Design review of a minibinder against a Bacillales phosphatase

Target phosphatase: MNIYFICTGNTCRSPMAEAILQNKKLDGVQVKSAGIYALEGGEISENAKAVIEQEQIPYYHITSQVKQEDIEWADLILTMTLAHKNMILHSFPNTQGKTFTLKEYVVPFSSKDVSDPFGGDLTTYKQTYLELNRLIDELVMKISGGSFE

Starting binder, 83 residues: MNILELIGRMSPEAKREFDRMMRRMVDAMKRHRRAGELGKHDDEIRRLARRLARRFARRYGFSARAARIFEEVLLAQYFGPSQ

Predicted structure:
Amino acid sequence: MNIYFICTGNTCRSPMAEAILQNKKLDGVQVKSAGIYALEGGEISENAKAVIEQEQIPYYHITSQVKQEDIEWADLILTMTLAHKNMILHSFPNTQGKTFTLKEYVVPFSSKDVSDPFGGDLTTYKQTYLELNRLIDELVMKISGGSFE
Amino acid sequence: MNILELIGRMSPEAKREFDRMMRRMVDAMKRHRRAGELGKHDDEIRRLARRLARRFARRYGFSARAARIFEEVLLAQYFGPSQ
């Protein structure tokens, strides 16, 4: 199963989500991330890197722009916000059956968006990490639950 | 119209130039943050992003509406997303 996380710049939320899920080392699961308007070949934010390192997750990332080939590669496209989802569906309308916000895909919530830590301190990034970690635990249960009939 | 559609219309040369413009905005943000000067350059940064976006759109045959989208993307590299 090929999973594609999308946020705005691919410097904060989607790299943290990729790092968390990739570190689960699930058989048959491949993970990528990108941004709606990301600098190709850039670096993740220092605070996102610091949080990932504090959690002892080995992770290396170069920021990437959303690409047609990765959209096609993905079995599941998970955006950090409803606005991201709507932009993907507008540009790639044939992905309607595989494009969701992360939150709506894993659990019903009153909120559809993962908070943007941009401009915040390390504590802000840590809170976003903890939110993503809980959501990705739910994601793992959902995609693994389909294997137990 | 959104930025994903506009990027799809860029030649490889246009895309490389747009990436350089975004990098310029990121580098300026990093320099001003390191110097403790965030908030001191906002008007300068807004004028720069507008000038770069308009020049880029003119050079590569994009509309004035596309230029405003390019400007918003450049500003987002410095200020963060507006949402």

The site consisted mostly of target loops, centred on Ile36, Tyr37, Ala38 and Leu39. Binder helix 2 lay against target Ala38 and Leu39, and helix 4 against target Tyr37, with the following loop reaching target Thr8. Helix 1 and the binder's N-terminus covered target Ile36, Tyr37, Gln65 and Val66, along with a helical patch at Met87, His90 and Ser91.

All structures and outcomes here were computed rather than measured, so they remain unverified predictions. Each step made one binder mutation in the parent sequence, meaning the best design up to that point.

Step 1. The binder was changed by Met22Val, with no net effect on predicted binding. On helix 2, methionine had touched target Ala38 and Leu39, whereas the shorter valine reached only Leu39. Binder Asp19 also settled against Leu39, perhaps compensating. The parent sequence was kept.

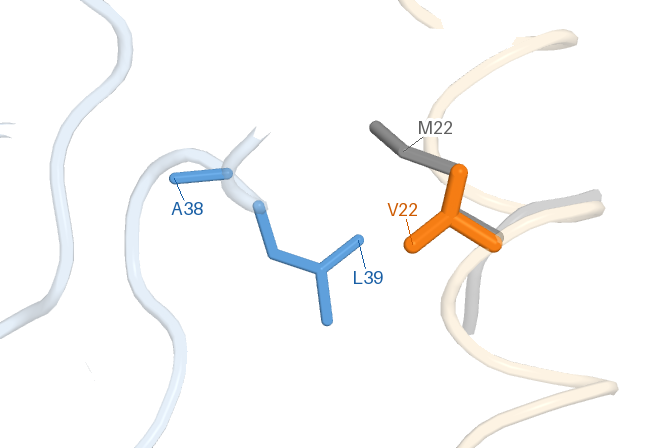
Met22Val beside target Ala38 and Leu39, with the old side chain gray, the new one orange and target residues blue. These views use one predicted model apiece and draw its polar contacts as dashes; the text goes by what most predictions agree on, which may be fewer bonds.

Step 2. With Ala76Tyr installed, the design was predicted to be a far superior binder. Alanine on helix 4 had met only target Tyr37. Tyrosine kept that contact, extended to target Thr8 and Gly9, and hydrogen-bonded to the Gly9 backbone. Binder Glu72 gained packing and a hydrogen bond with target Tyr37, and binder Pro81 met target Phe118. The ring probably filled space that alanine had left empty. The mutation was carried forward.

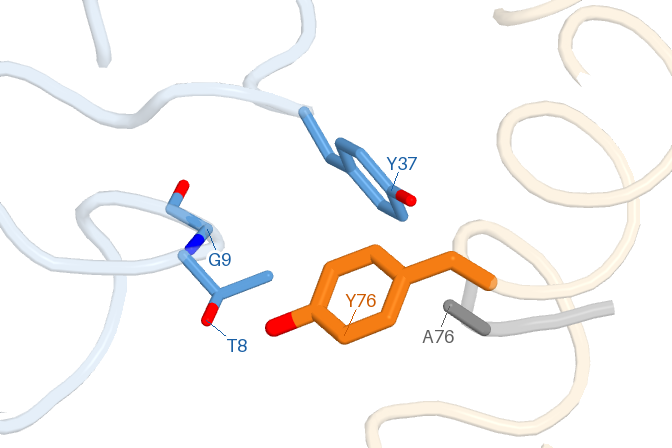
Ala76Tyr with target Thr8, Gly9 and Tyr37.

Step 3. After Arg23Tyr, modelled binding deteriorated sharply. This helix 2 position still rested on target Leu39 and added a hydrogen bond to the target Glu40 backbone, but the binder shifted on the target. A rigid ring may not have fitted where flexible arginine did. Arg23 stayed.

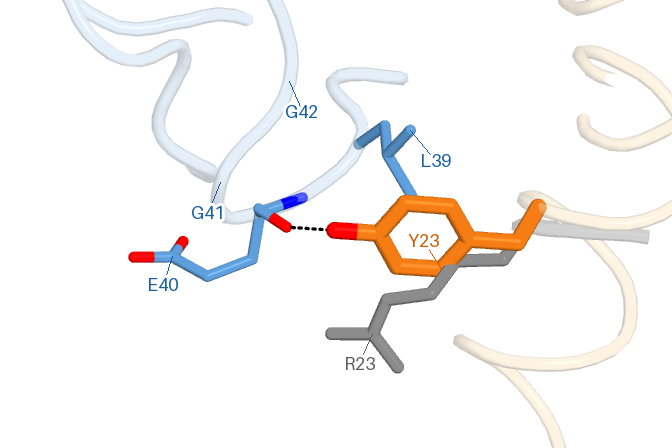
Arg23Tyr with target Leu39 through Gly42.

Step 4. The modelled complex suggested that Leu4Ser greatly loosened binding. Leucine on helix 1 had nestled against target Ile36, Val66 and Ser91, which the small, polar serine only grazed. The salt bridge from binder Lys30 to target Glu43 also disappeared. Lost hydrophobic packing probably outweighed a new hydrogen bond from the binder's Met1 backbone to target His90. The mutation was dropped.

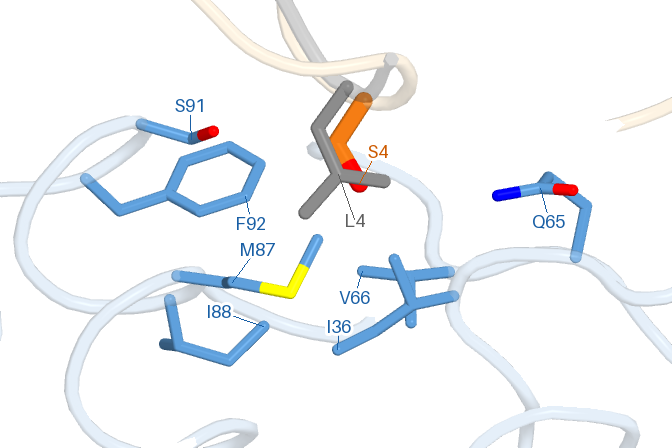
Leu4Ser with target Ile36, Val66, Ser91 and their neighbours.

Step 5. Between the parent sequence and the Arg23Trp variant, the better predicted binder was the parent, which was kept. Tryptophan retained target Leu39 and added Gly41, but binder Lys30 lost its salt bridge to target Glu43. Removing a positive charge near target Glu40 and Glu43 may have contributed with both aromatic replacements.

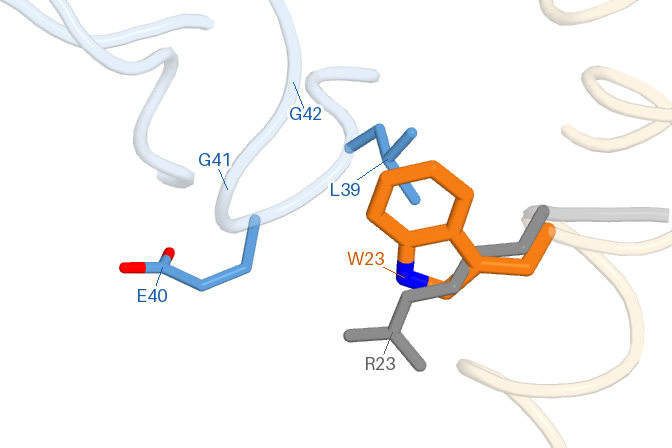
Arg23Trp with target Leu39 through Gly42.

Step 6. Leu4Tyr greatly weakened predicted binding and was discarded. Tyrosine could not be placed reliably, so there were no new contacts to interpret. Taken with the serine result, this suggested that the patch around target Ile36 and Val66 suited a nonpolar side chain of about leucine's size.

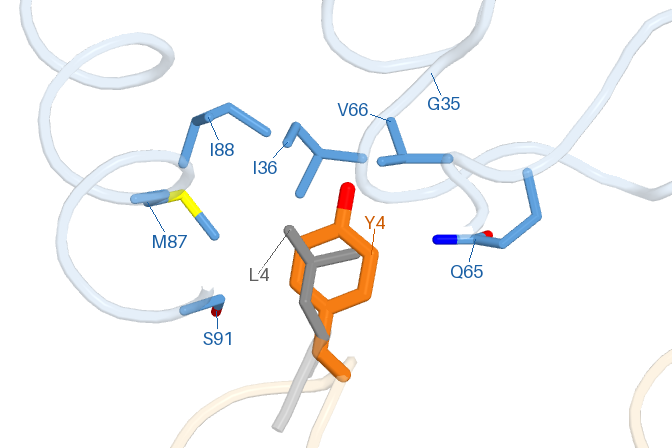
Leu4Tyr with target Ile36, Val66, Ile88 and nearby residues.

Step 7. The binder was changed by Ile7Gln, and no net effect on computed binding followed. Isoleucine on helix 1 had leaned on target Gln65, which glutamine scarcely reached. A new hydrogen bond from binder Asp19 to Gln65 may have offset the loss. Ile7 was retained.

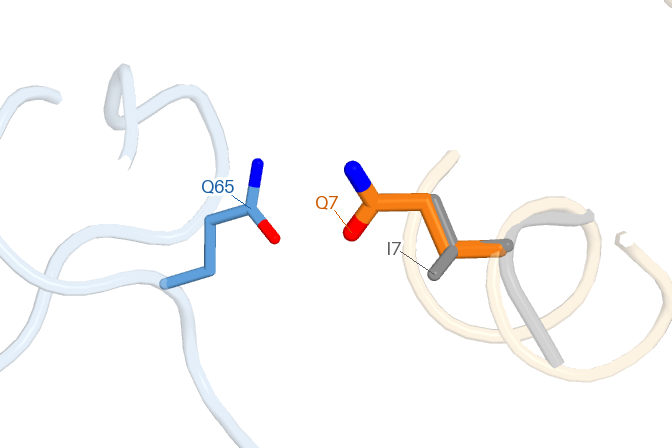
Ile7Gln with target Gln65.

Step 8. With Tyr76Phe installed, the binder was predicted to be about equivalent to the parent sequence. Phenylalanine preserved the packing against target Thr8, Gly9 and Tyr37 without the hydrogen bond to Gly9. This pointed to the ring, more than the hydroxyl, as the source of the earlier gain. Tyr76 stayed.

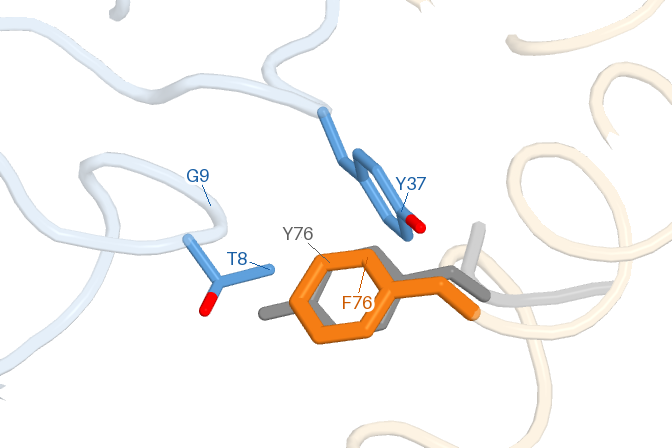
Tyr76Phe with target Thr8, Gly9 and Tyr37.

Step 9. Predicted binding deteriorated after Asp19Tyr. Aspartate on helix 2 had only brushed target Leu39, while tyrosine lay against both Leu39 and Glu40. The added contact did not explain the decline, and the mutation was dropped.

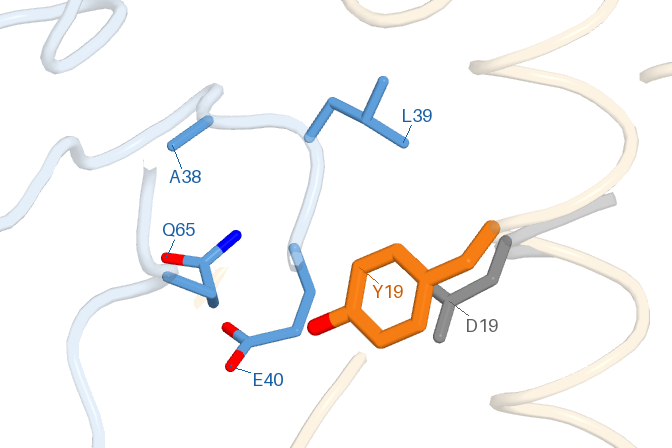
Asp19Tyr with target Ala38, Leu39, Glu40 and Gln65.

Step 10. The model suggested that Met22Val, now made alongside Tyr76, loosened binding. Both methionine and valine touched target Leu39, but binder Tyr76 lost its hydrogen bond to target Gly9. That loss alone was an unlikely cause, since Tyr76Phe had tolerated it. A mutation that was neutral in one background thus appeared costly in another, and the parent sequence stood.

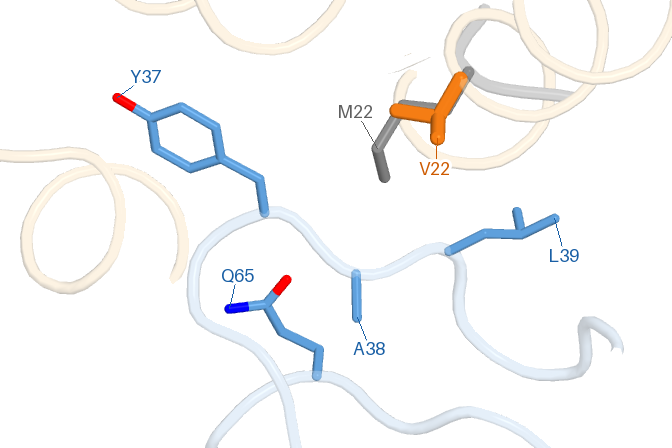
Met22Val with target Tyr37, Ala38, Leu39 and Gln65.

Step 11. Of the parent sequence and the Asp19Asn variant, the better predicted binder was the variant. In place of aspartate's marginal contact with target Leu39, asparagine sat against target Glu40 and hydrogen-bonded to its backbone. Binder Met22 also regained contact with target Ala38. The amide probably helped by offering a hydrogen-bond donor and removing a negative charge beside a glutamate, without tyrosine's bulk. Asn19 was carried forward.

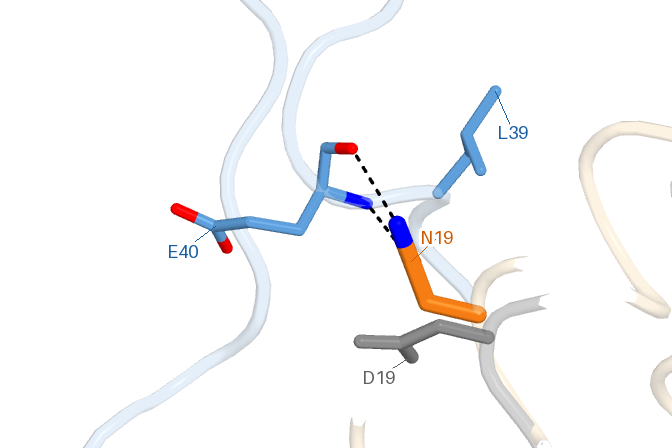
Asp19Asn with target Leu39 and Glu40.

Step 12. Met22Lys strengthened predicted binding. Like methionine, lysine lay along target Ala38 and Leu39, but it added hydrogen bonds to the Ala38 backbone and to target Gln65. Binder Asn2 also gained a hydrogen bond to the target Met87 backbone. Lysine's long hydrocarbon stem seemed to preserve the packing while delivering an amine to polar partners. Lys22 joined the parent sequence.

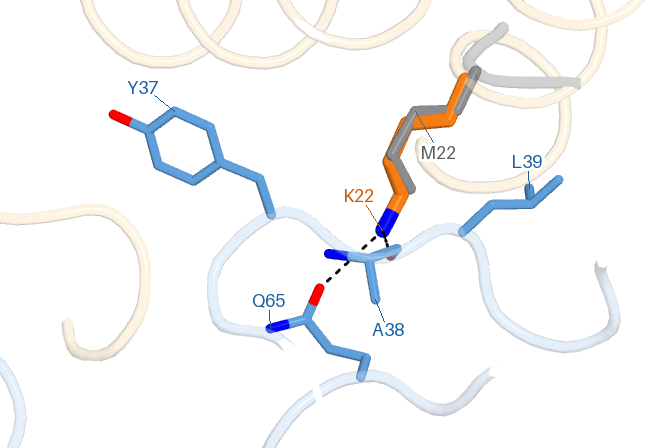
Met22Lys with target Tyr37, Ala38, Leu39 and Gln65.

Step 13. The binder was changed by Lys22Ser, and computed binding was impaired. Serine gave up the hydrogen bonds to target Ala38 and Gln65 and hardly touched Leu39, presumably because it was too short. A new contact between binder Pro81 and target Asp116 did not make up the difference. Lys22 stayed.

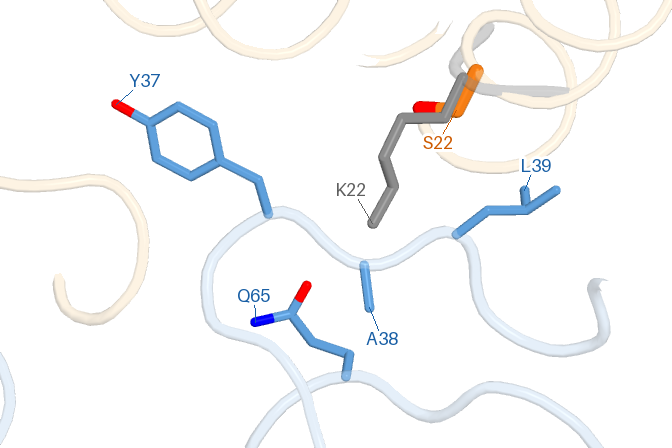
Lys22Ser with target Tyr37, Ala38, Leu39 and Gln65.

Step 14. With Tyr76Phe installed alongside Asn19 and Lys22, the binder was again predicted to be about equivalent. The ring still covered target Thr8, Gly9 and Tyr37, supporting the view that the lost hydrogen bond to Gly9 was dispensable. The parent sequence was unchanged.

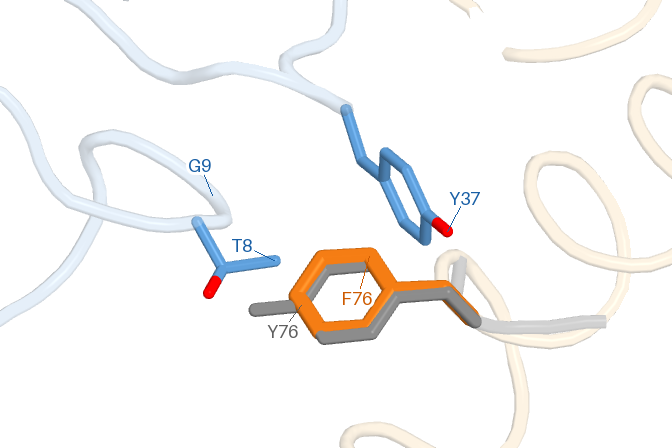
Tyr76Phe with target Thr8, Gly9 and Tyr37.

Step 15. After Lys22Trp, modelled binding deteriorated severely. Tryptophan contacted target Tyr37, Ala38 and Leu39 but lacked lysine's hydrogen bonds. Elsewhere, binder Asn2 and Glu72 lost their hydrogen bonds to target Met87 and Tyr37 respectively, and binder Glu5 came away from target Ser91. Such scattered losses suggested that the bulky ring disturbed the wider interface. The mutation was discarded.

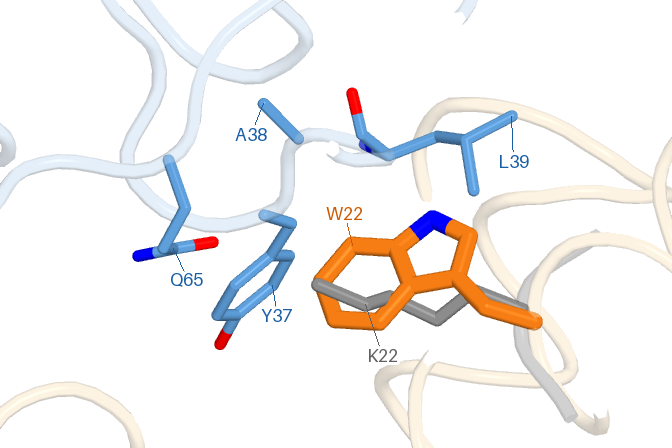
Lys22Trp with target Tyr37, Ala38, Leu39 and Gln65.

Step 16. The modelled complex suggested that Ile3Tyr made little difference to binding. Either side chain on helix 1 rested against target Ile36 and Tyr37, so the position appeared to have room for a ring. Binder Asn2 lost its hydrogen bond to target Met87, and binder Lys22 its packing with target Ala38, at no evident cost. Ile3 was retained.

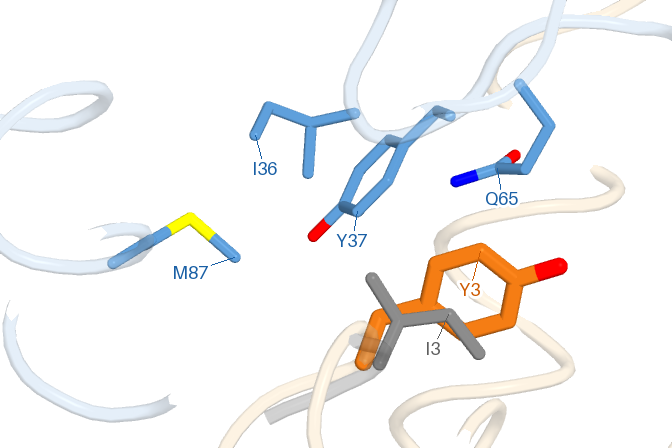
Ile3Tyr with target Ile36, Tyr37, Gln65 and Met87.

Step 17. Between the parent sequence and the Met21Leu variant, neither was predicted to bind better. This helix 2 position made no lasting target contact with either side chain, which probably explained why the conservative exchange was tolerated. Met21 stayed.

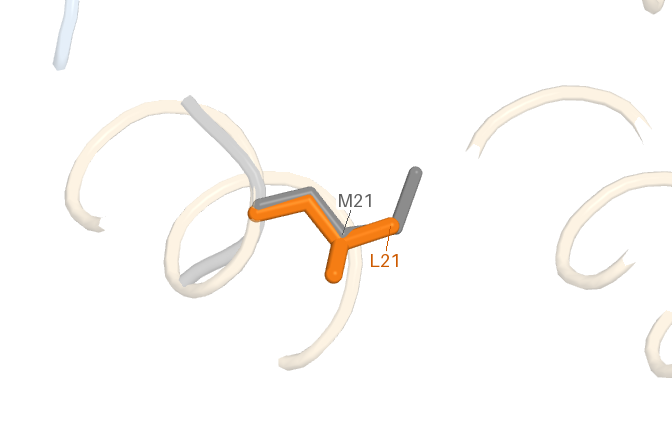
Met21Leu, with no target residue close enough to be drawn.

Step 18. Glu72Pro left predicted binding essentially unchanged. Glutamate on helix 4 had packed and hydrogen-bonded with target Tyr37, which proline only skimmed. Given that proline also tends to disrupt helices, the result suggested that this contact contributed little. The parent sequence was kept.

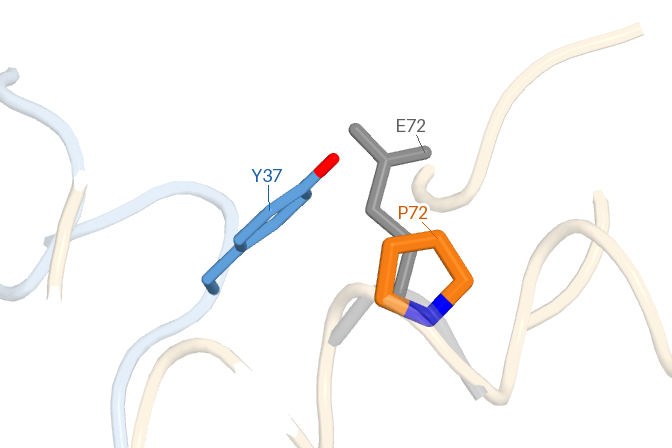
Glu72Pro with target Tyr37.

The best design overall came from step 12. It carried Ala76Tyr, Asp19Asn and Met22Lys and was predicted to bind far better than the start, with a confidently modelled interface.

Final binder: MNILELIGRMSPEAKREFNRMKRRMVDAMKRHRRAGELGKHDDEIRRLARRLARRFARRYGFSARAARIFEEVLLYQYFGPSQ

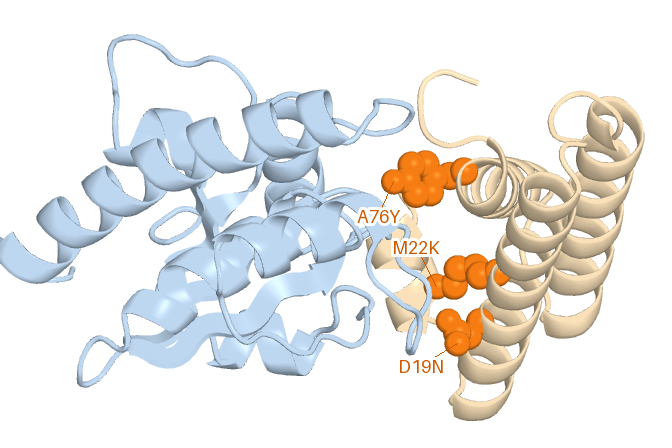
The final complex, with the target pale blue, the binder pale orange and the side chains from Ala76Tyr, Asp19Asn and Met22Lys as orange spheres.

The predictions favored an aromatic ring at binder position 76, either tyrosine or phenylalanine, spanning target Thr8, Gly9 and Tyr37. They also favored leucine at position 4, against target Ile36, Val66, Ile88 and Ser91. Along target Ala38 to Glu40, they preferred hydrogen-bond donors able to reach the loop backbone: a compact, neutral asparagine at binder position 19, and long, flexible, positive side chains at 22 (lysine) and 23 (arginine). The salt bridge from binder Lys30 to target Glu43 looked worth preserving, although no mutation tested it directly.

Binder positions 3, 7, 21 and 72 each tolerated the one replacement tried. The predictions disfavored small side chains at 4, 22 and 76, and the aromatic replacements tried at 4, 19, 22 and 23, even where a ring added contact with the target.